# Mutating a helical minibinder against a tail assembly chaperone

A proline, set in a helix between a leucine and a methionine, marks the binding site on this tail assembly chaperone from Azospirillaceae. The binder is an 80-residue miniprotein with three helices. Every structure and outcome here is a prediction, and none rests on a binding measurement.

Target sequence: MGANVVIGGTDYPVPPMNFAALKAAWADIKGLPMLTDPVDQASAGIRIVAAALKSTAPDLTAEAIEQKLAATEFPALVSAVVGILRESGLIPTGEPIPQAGSSMTSTT

Starting binder sequence: SPLAAIANIVAMSYLIILILGMIDDKDYKREAIHKQRAVLLKARRTLEEMPEDTEERRRLLRQVNEMLAEFDRMLERLDQ

Here is the predicted structure of the unmutated complex.
């Protein structure tokens, strides 16, 4: 299912990340668990969303999102990042895409 | 607002769990888990010290404890 983010009160649909978007955001995705400063964590999350939005809303750069995002909108933005990453499912961790064919039906 | 900050921490913990599921480096995962556990323990202490016993406080405390339990299970799997 696609994710939506609300930025400055405006709802933006977030397309699935293609590999170029994932590659661009990879440093932020992989590095985020090591950050302990909430500002750095937020900035990384914002950059990941900006990478996902680049194809459909290119003016919504990370800098623009930082200026528009209300504090109350941040948990929903993080939830959208979770949804984006789950839909991508195929982020490499040292292996290629897990399979090219059908996956498990009705199960994990 | 301390409730809002803790809600953000819970959301971030969920994201970190997802990201760590994609990483195979055990030493990296162990370090990241300990870092986020420390953040969650501070959040739990903040919630426990709040004078108001609101429904949102109770919900967040439950969520923080669930995240801590999940990180503990991840550590057990890494340590065998």
């Amino acid at each position: 299912m696609g994710a939506n983010v609300v930025i400055g009160g405006t709802d933006y649909p977030v397309p699935p990340m293609n590999f170029a978007a994932l590659k661009a955001a990879w440093a932020d995705i992989k590095g985020l668990p090591m950050l302990t400063d909430p500002v750095d964590q937020a900035s990384a999350g914002i950059r990941i969303v900006a990478a996902a939005l680049k194809s459909t809303a290119p003016d919504l750069t990370a800098e623009a999102i930082e200026q528009k995002l209300a504090a109350t909108e941040f948990p929903a933005l993080v939830s959208a990042v979770v949804g984006i990453l789950r839909e991508s499912g195929l982020i490499p961790t040292g292996e290629p895409i897990p399979q090219a064919g059908s996956s498990m039906t009705s199960t994990t | 607002s301390p409730l809002a900050a803790i809600a953000n921490i819970v959301a971030m913990s969920y994201l970190i769990i997802l990201i760590l599921g994609m990483i195979d480096d055990k030493d990296y995962k162990r370090e990241a888990i300990h870092k986020q556990r420390a953040v969650l323990l501070k959040a739990r202490r903040t919630l426990e010290e709040m004078p108001e016993d609101t429904e949102e406080r109770r919900r967040l405390l439950r969520q923080v404890n669930e995240m801590l339990a999940e990180f503990d299970r991840m550590l057990e799997r890494l340590d065998q």

Binder helix 1 lies across a nonpolar surface that includes target Leu32, Phe74, Val78, Val82 and Leu85. Helix 2 meets that proline, target Pro33, and its neighbor Met34. Each step mutates the best binder so far, called the parent, and is compared with it.

## Step 1: Tyr14His

Tyr14His, in helix 1, comes out ahead in the prediction and becomes the parent. Tyrosine has no steady target contact, and the smaller histidine only grazes target Val82. Elsewhere, binder Gln36 gains hydrogen bonds to the backbone of target Pro33 and Leu35, so the benefit may be indirect.

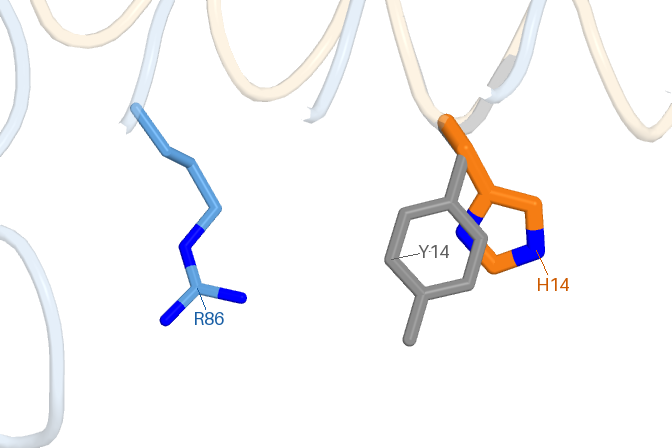
Tyr14His near target Arg86, with the old side chain gray, the new one orange and target residues blue. Here and below, any dashes link polar atoms that lie close in one sampled model; some don't hold up in repeat predictions, and the text doesn't count them.

## Step 2: Ala11Phe/Lys26Met/Glu31Val

Ala11Phe/Lys26Met/Glu31Val finishes about level with the parent and is not kept. In helix 1, Ala11 touches target Pro75 and Val78, while the bulkier phenylalanine keeps only Pro75. In helix 2, position 26 stays off the target, and valine rests on target Met34 as glutamate does. Binder Met22 loses target Ile91. The added nonpolar surface brings no new partners.

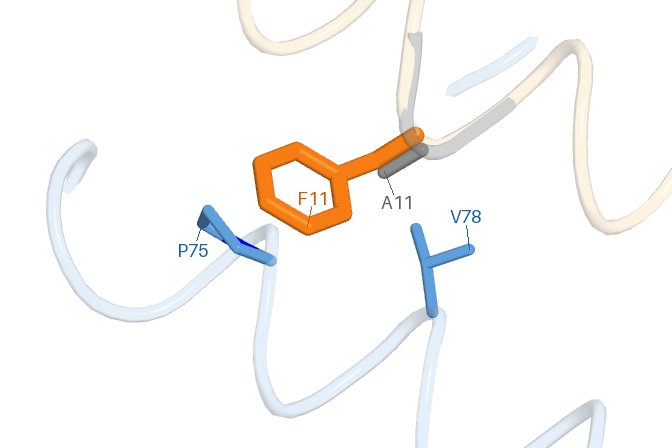
Ala11Phe with target Pro75 and Val78.

## Step 3: Lys35Arg

The prediction puts Lys35Arg, in helix 2, behind. Arginine keeps lysine's contacts with target Met34 and Thr36 and adds a hydrogen bond to the Met34 backbone, while binder Tyr28 gains target Lys30. However, binder Gln36 loses its bonds to the target backbone, which may cost more than arginine supplies.

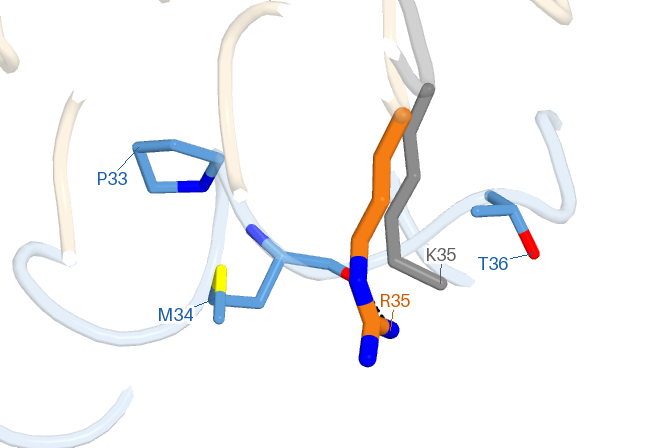
Lys35Arg with target Pro33, Met34 and Thr36.

## Step 4: Asp24Gln/Lys35Phe/Gln36Tyr

Asp24Gln/Lys35Phe/Gln36Tyr comes out far behind, and the binder can no longer be placed reliably. In the parent, the loop residue Asp24 has no steady contact, Lys35 lies against target Met34 and Thr36, and Gln36 bonds to the target backbone. Adjacent aromatic rings on helix 2 may crowd this edge and remove its polar anchor, though no single mutation can be blamed.

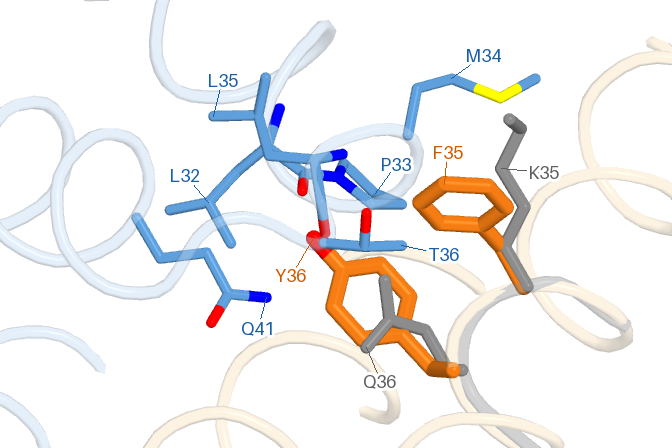
Gln36Tyr and Lys35Phe laid onto the parent's pose, with target Pro33, Met34, Leu35 and Thr36.

## Step 5: Met67His

With Met67His, in helix 3, the design moves ahead in the prediction, giving a new parent. Neither side chain has a steady target contact. Binder Leu15 now also reaches target Leu32, perhaps through a small adjustment of the helices, but the contacts do not show how.

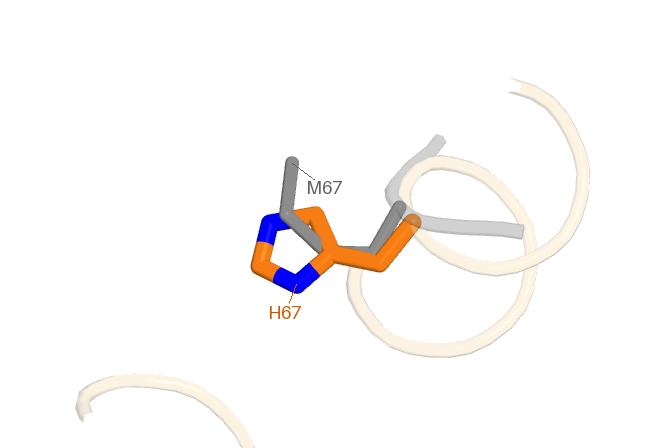
Met67His, with no target residue close enough to draw.

## Step 6: Ile6Val/Glu55Ala/Gln63Gly

Ile6Val/Glu55Ala/Gln63Gly leaves the prediction essentially unchanged, and the parent stays. Position 6 in helix 1 and positions 55 and 63 in helix 3 make no steady target contact before or after, which may be why shortening them is tolerated.

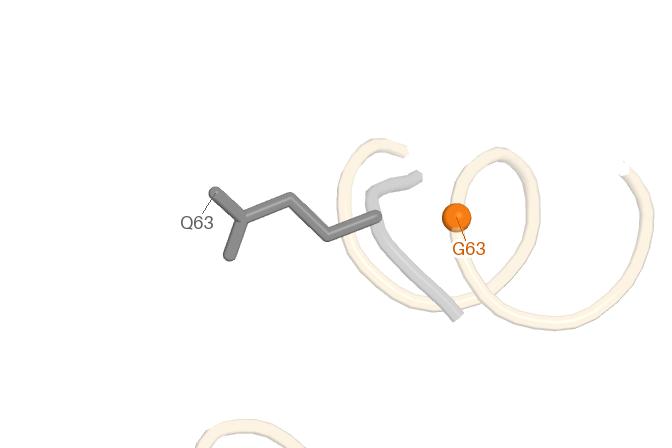
Gln63Gly, with no target residue within drawing range.

## Step 7: Asn8Trp

Asn8Trp, early in helix 1, falls behind the parent. Asparagine rests against target Phe74. Tryptophan keeps that contact, spreads onto target Gln41, Ala42 and Val78, and hydrogen-bonds to Gln41. The wider footprint does not explain the loss, although so large a ring may be awkward to accommodate.

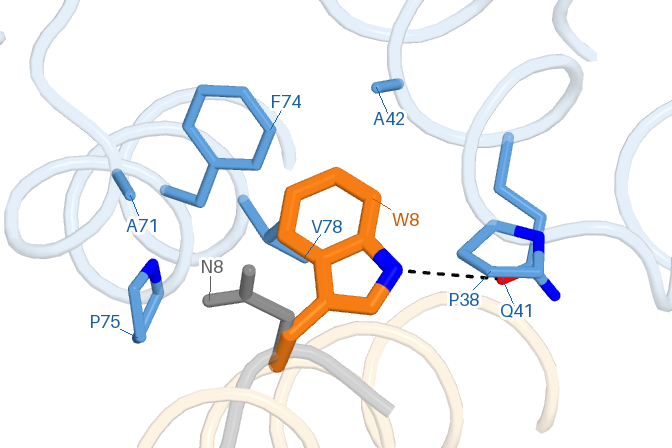
Asn8Trp with target Gln41, Ala42, Phe74 and Val78.

## Step 8: Met22Asp

Met22Asp, at the far end of helix 1, comes out behind in the prediction. Methionine nestles against target Trp26 and Leu90. Aspartate leaves both, instead touching target Ile91 and bonding to its backbone. A short, charged side chain is probably a poor substitute in this nonpolar corner.

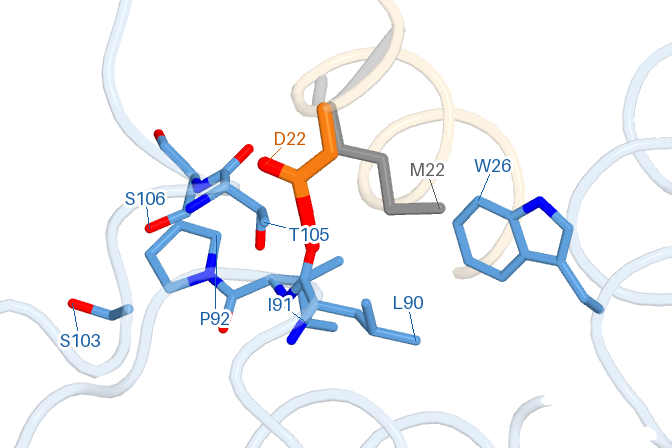
Met22Asp with target Trp26, Leu90 and Ile91.

## Step 9: Leu15Lys

Leu15Lys, in the middle of helix 1, lands far behind. Leucine sits among target Leu32, Val78, Val81 and Val82. Lysine keeps Val78 and Val82 but trades the others for Ser79. The binder shifts: its Asn8 loses target Phe74, and its Ala11 loses Val78, which its Met12 picks up. The cost of burying a charge likely drives lysine out of the pocket.

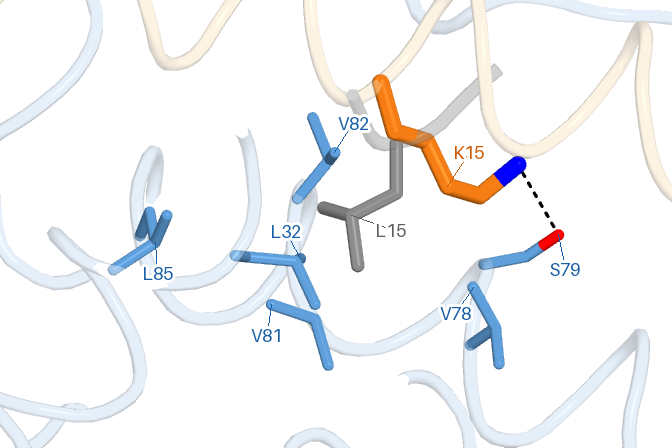
Leu15Lys with target Leu32, Val78, Ser79, Val81 and Val82.

## Step 10: Ala32Phe

The prediction places Ala32Phe, in helix 2, far behind, with no dependable binding arrangement. In the parent, alanine's methyl group lies directly against target Pro33. Such a close approach probably leaves no room for a phenyl ring.

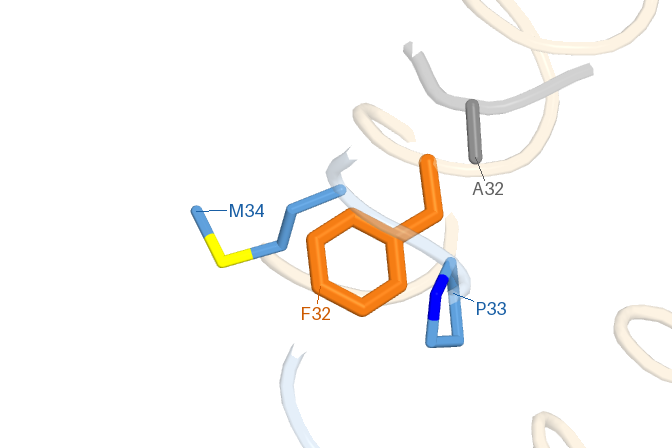
Ala32Phe with target Pro33 and Met34.

## Step 11: Leu15Phe

Leu15Phe comes out behind, though by less than lysine does here. The ring keeps all of leucine's partners and also reaches target Ile48 and Leu85. Binder Ile9 gains target Pro38, and binder Gln36 bonds to target Gln41. These gains do not account for the result. The pocket may be selective for size and shape as well as nonpolar character.

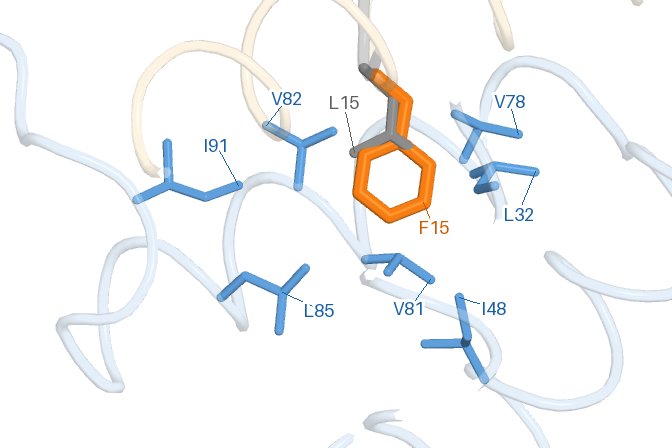
Leu15Phe with target Leu32, Ile48, Val78, Val81, Val82 and Leu85.

## Step 12: Lys29Arg

Lys29Arg, in helix 2, runs about even with the parent and is set aside. The positive charge is preserved, and neither side chain steadily engages the target.

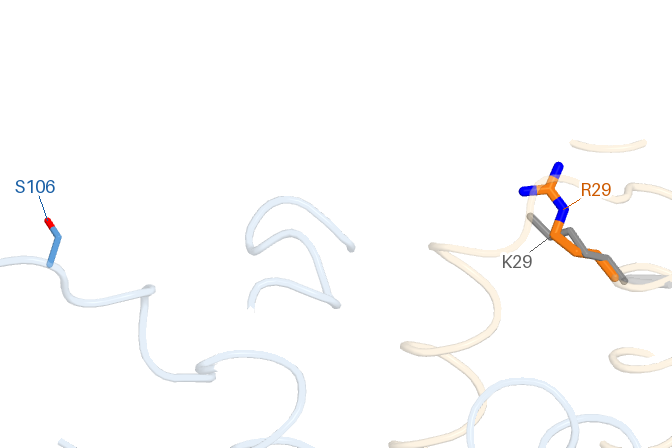
Lys29Arg with target Ser106.

## Step 13: Asn8Ile

Asn8Ile trails the parent in the prediction. Isoleucine meets target Phe74 just as asparagine does, while binder Ile9 gains target Pro38 and binder Tyr28 gains target Pro33. The contacts offer no clear cause. Since tryptophan also loses here, this edge of the interface may suit a small polar residue.

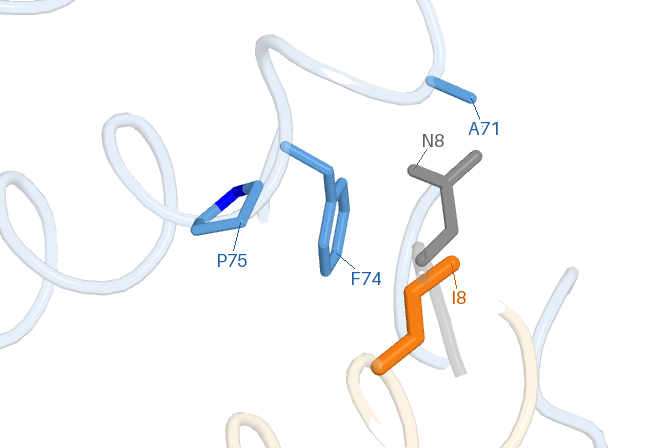
Asn8Ile with target Ala71, Phe74 and Pro75.

## Step 14: Asn8Ile/Ile16Met/Gln36Phe

Asn8Ile/Ile16Met/Gln36Phe drops far behind, and its position on the target is uncertain. Asn8Ile is already unfavorable alone. Ile16, in helix 1, covers target Leu32 and Pro33 in the parent, and phenylalanine cannot reproduce Gln36's side-chain hydrogen bonds. The result resembles step 4, which also puts a ring at position 36, but neither step isolates that change.

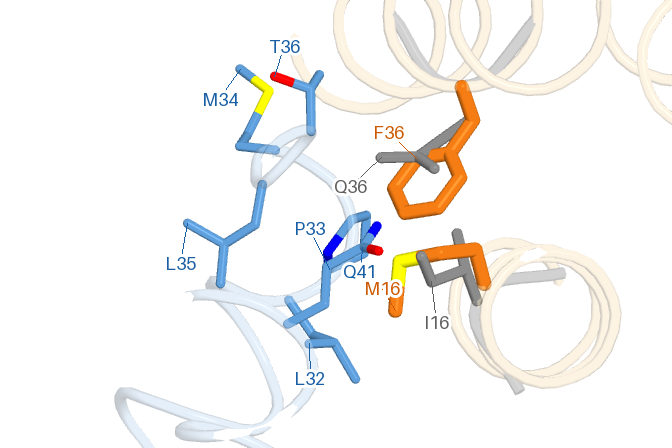
Gln36Phe and Ile16Met laid onto the parent's pose, with target Leu32, Pro33, Leu35 and Gln41.

## Step 15: Arg77Leu

Arg77Leu makes no appreciable difference to the prediction and is not carried forward. This helix 3 position lacks steady target contact with either the charged or the nonpolar side chain.

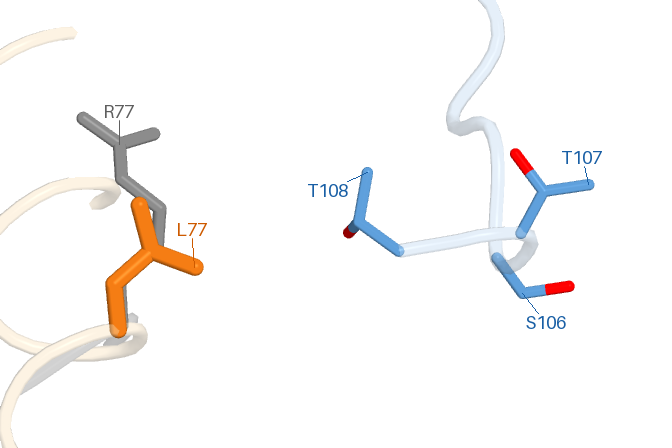
Arg77Leu with target Ser106, Thr107 and Thr108.

## Step 16: Ala11Gly/Met22Ile/Arg45Lys

Ala11Gly/Met22Ile/Arg45Lys comes out ahead in the prediction, and all three mutations enter the parent. Isoleucine holds methionine's partners, target Trp26 and Leu90, and adds Ile91. Glycine gives up alanine's contact with target Pro75 and only brushes Val78. Position 45, in helix 2, stays off the target. Fuller nonpolar packing at position 22 is a plausible contributor, but the credit cannot be divided.

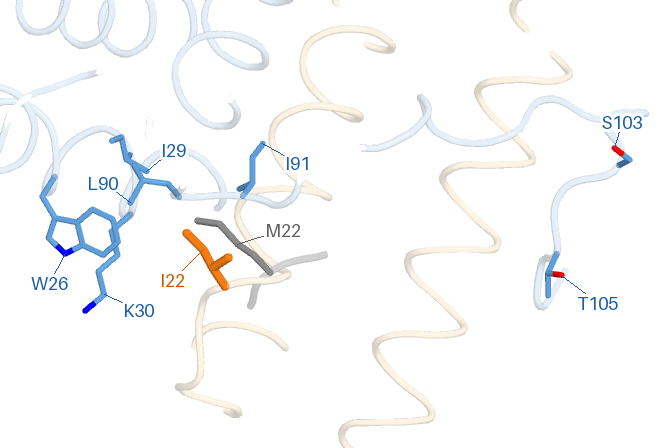
Met22Ile with target Trp26, Leu90 and Ile91.

## Step 17: Glu66Ile

Glu66Ile, in helix 3, ends up roughly tied with the parent, which is retained. Neither residue steadily touches the target. Binder Ile22 loses target Ile91 at no evident cost, suggesting that this contact alone is not decisive.

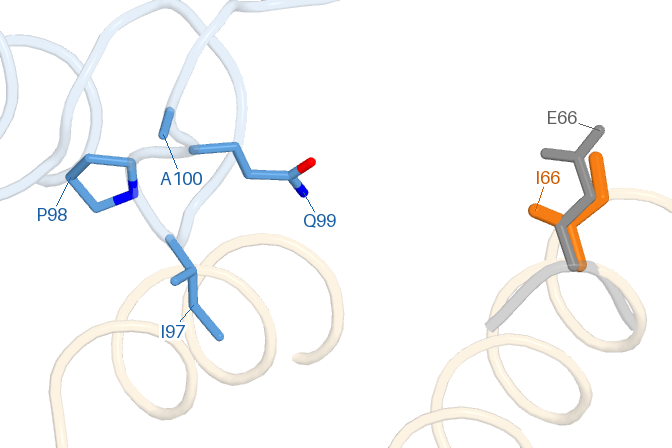
Glu66Ile with target Ile97, Pro98, Gln99 and Ala100.

## Step 18: His14Ser/Ile16Val/Leu18Glu

His14Ser/Ile16Val/Leu18Glu, all in helix 1, finishes far behind in the prediction. Serine loses histidine's light touch on target Val82 and Arg86. Valine keeps target Pro33 but falls short of Leu32. Glutamate keeps target Ile91 and forms a salt bridge with Arg86, but gives up leucine's contact with Val82. Together, the losses of nonpolar packing appear to outweigh the new charge pair.

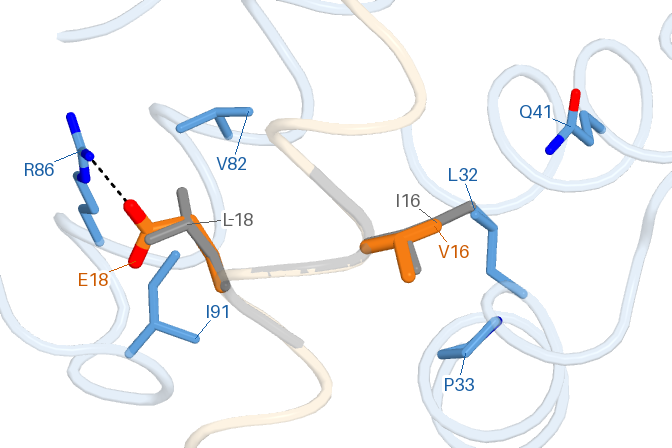
Leu18Glu and Ile16Val with target Leu32, Pro33, Val82, Arg86 and Ile91.

## Step 19: Leu15Arg/Ile16Val/Gln63Phe

Leu15Arg/Ile16Val/Gln63Phe comes out far behind. Like lysine, arginine abandons target Leu32 and Val81 for Ser79, here with a hydrogen bond. Val16 again misses Leu32, and position 63 remains off the target. Binder Asn8 and Met12 lose target Phe74, while binder Ile23 and Tyr28 gain target Lys30. Step 9 suggests that the charge at position 15 could explain much of the loss.

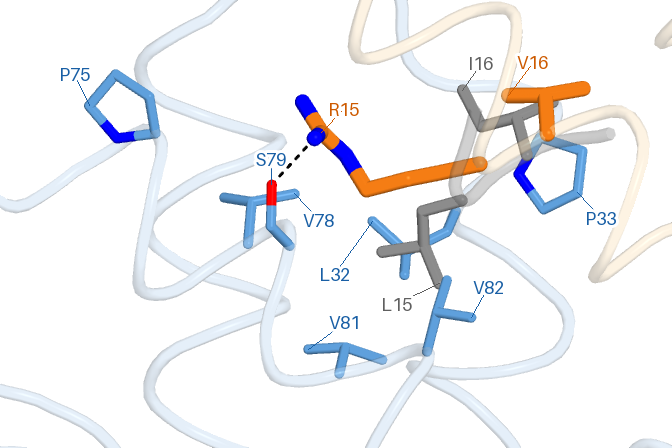
Leu15Arg and Ile16Val with target Leu32, Pro33, Val78, Ser79, Val81 and Val82.

## The resulting design

The best design is the parent from step 16, carrying Ala11Gly/Tyr14His/Met22Ile/Arg45Lys/Met67His. It comes out far ahead of the starting binder in the prediction, and its interface is modelled with confidence.

Final binder sequence: SPLAAIANIVGMSHLIILILGIIDDKDYKREAIHKQRAVLLKARKTLEEMPEDTEERRRLLRQVNEHLAEFDRMLERLDQ

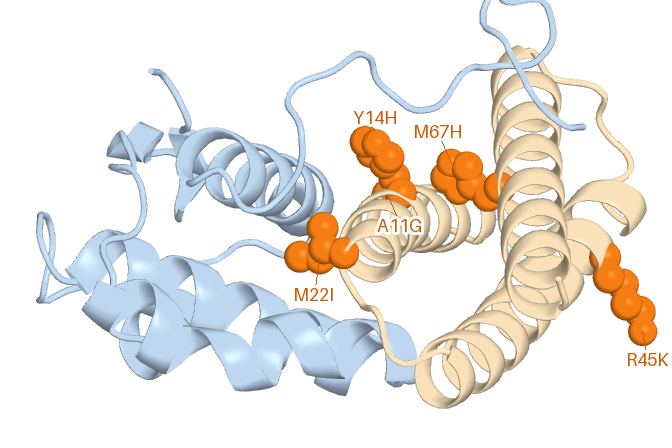
The final complex, with the target pale blue, the binder pale orange and side chains that differ from the start as orange spheres.

## What this target wants from a binder

The predictions favor a stripe of medium-sized nonpolar side chains along binder helix 1. Leu15 is central, fitting among target Leu32, Val78, Val81 and Val82, where it does better than either lysine or phenylalanine. Binder Met12, Ile16, Leu18, Ile19 and Leu20 extend the stripe, although none is mutated alone. At its ends, the predictions favor asparagine at position 8 beside target Phe74, and isoleucine or methionine at position 22 against target Trp26 and Leu90.

On helix 2, they favor a small Ala32 against target Pro33, Lys35 beside target Met34, and a polar Gln36 that can bond to the target backbone. Binder Tyr28 also lies on Met34 and bonds to the backbone of target Lys30.

The changes to avoid are charges within the nonpolar stripe, bulk at position 32 and, less certainly, aromatic rings at position 36. An extra contact or hydrogen bond does not by itself improve predicted binding. Positions away from the target are mostly tolerant, although histidine at 14 and 67 shows that residues with little or no contact can still matter.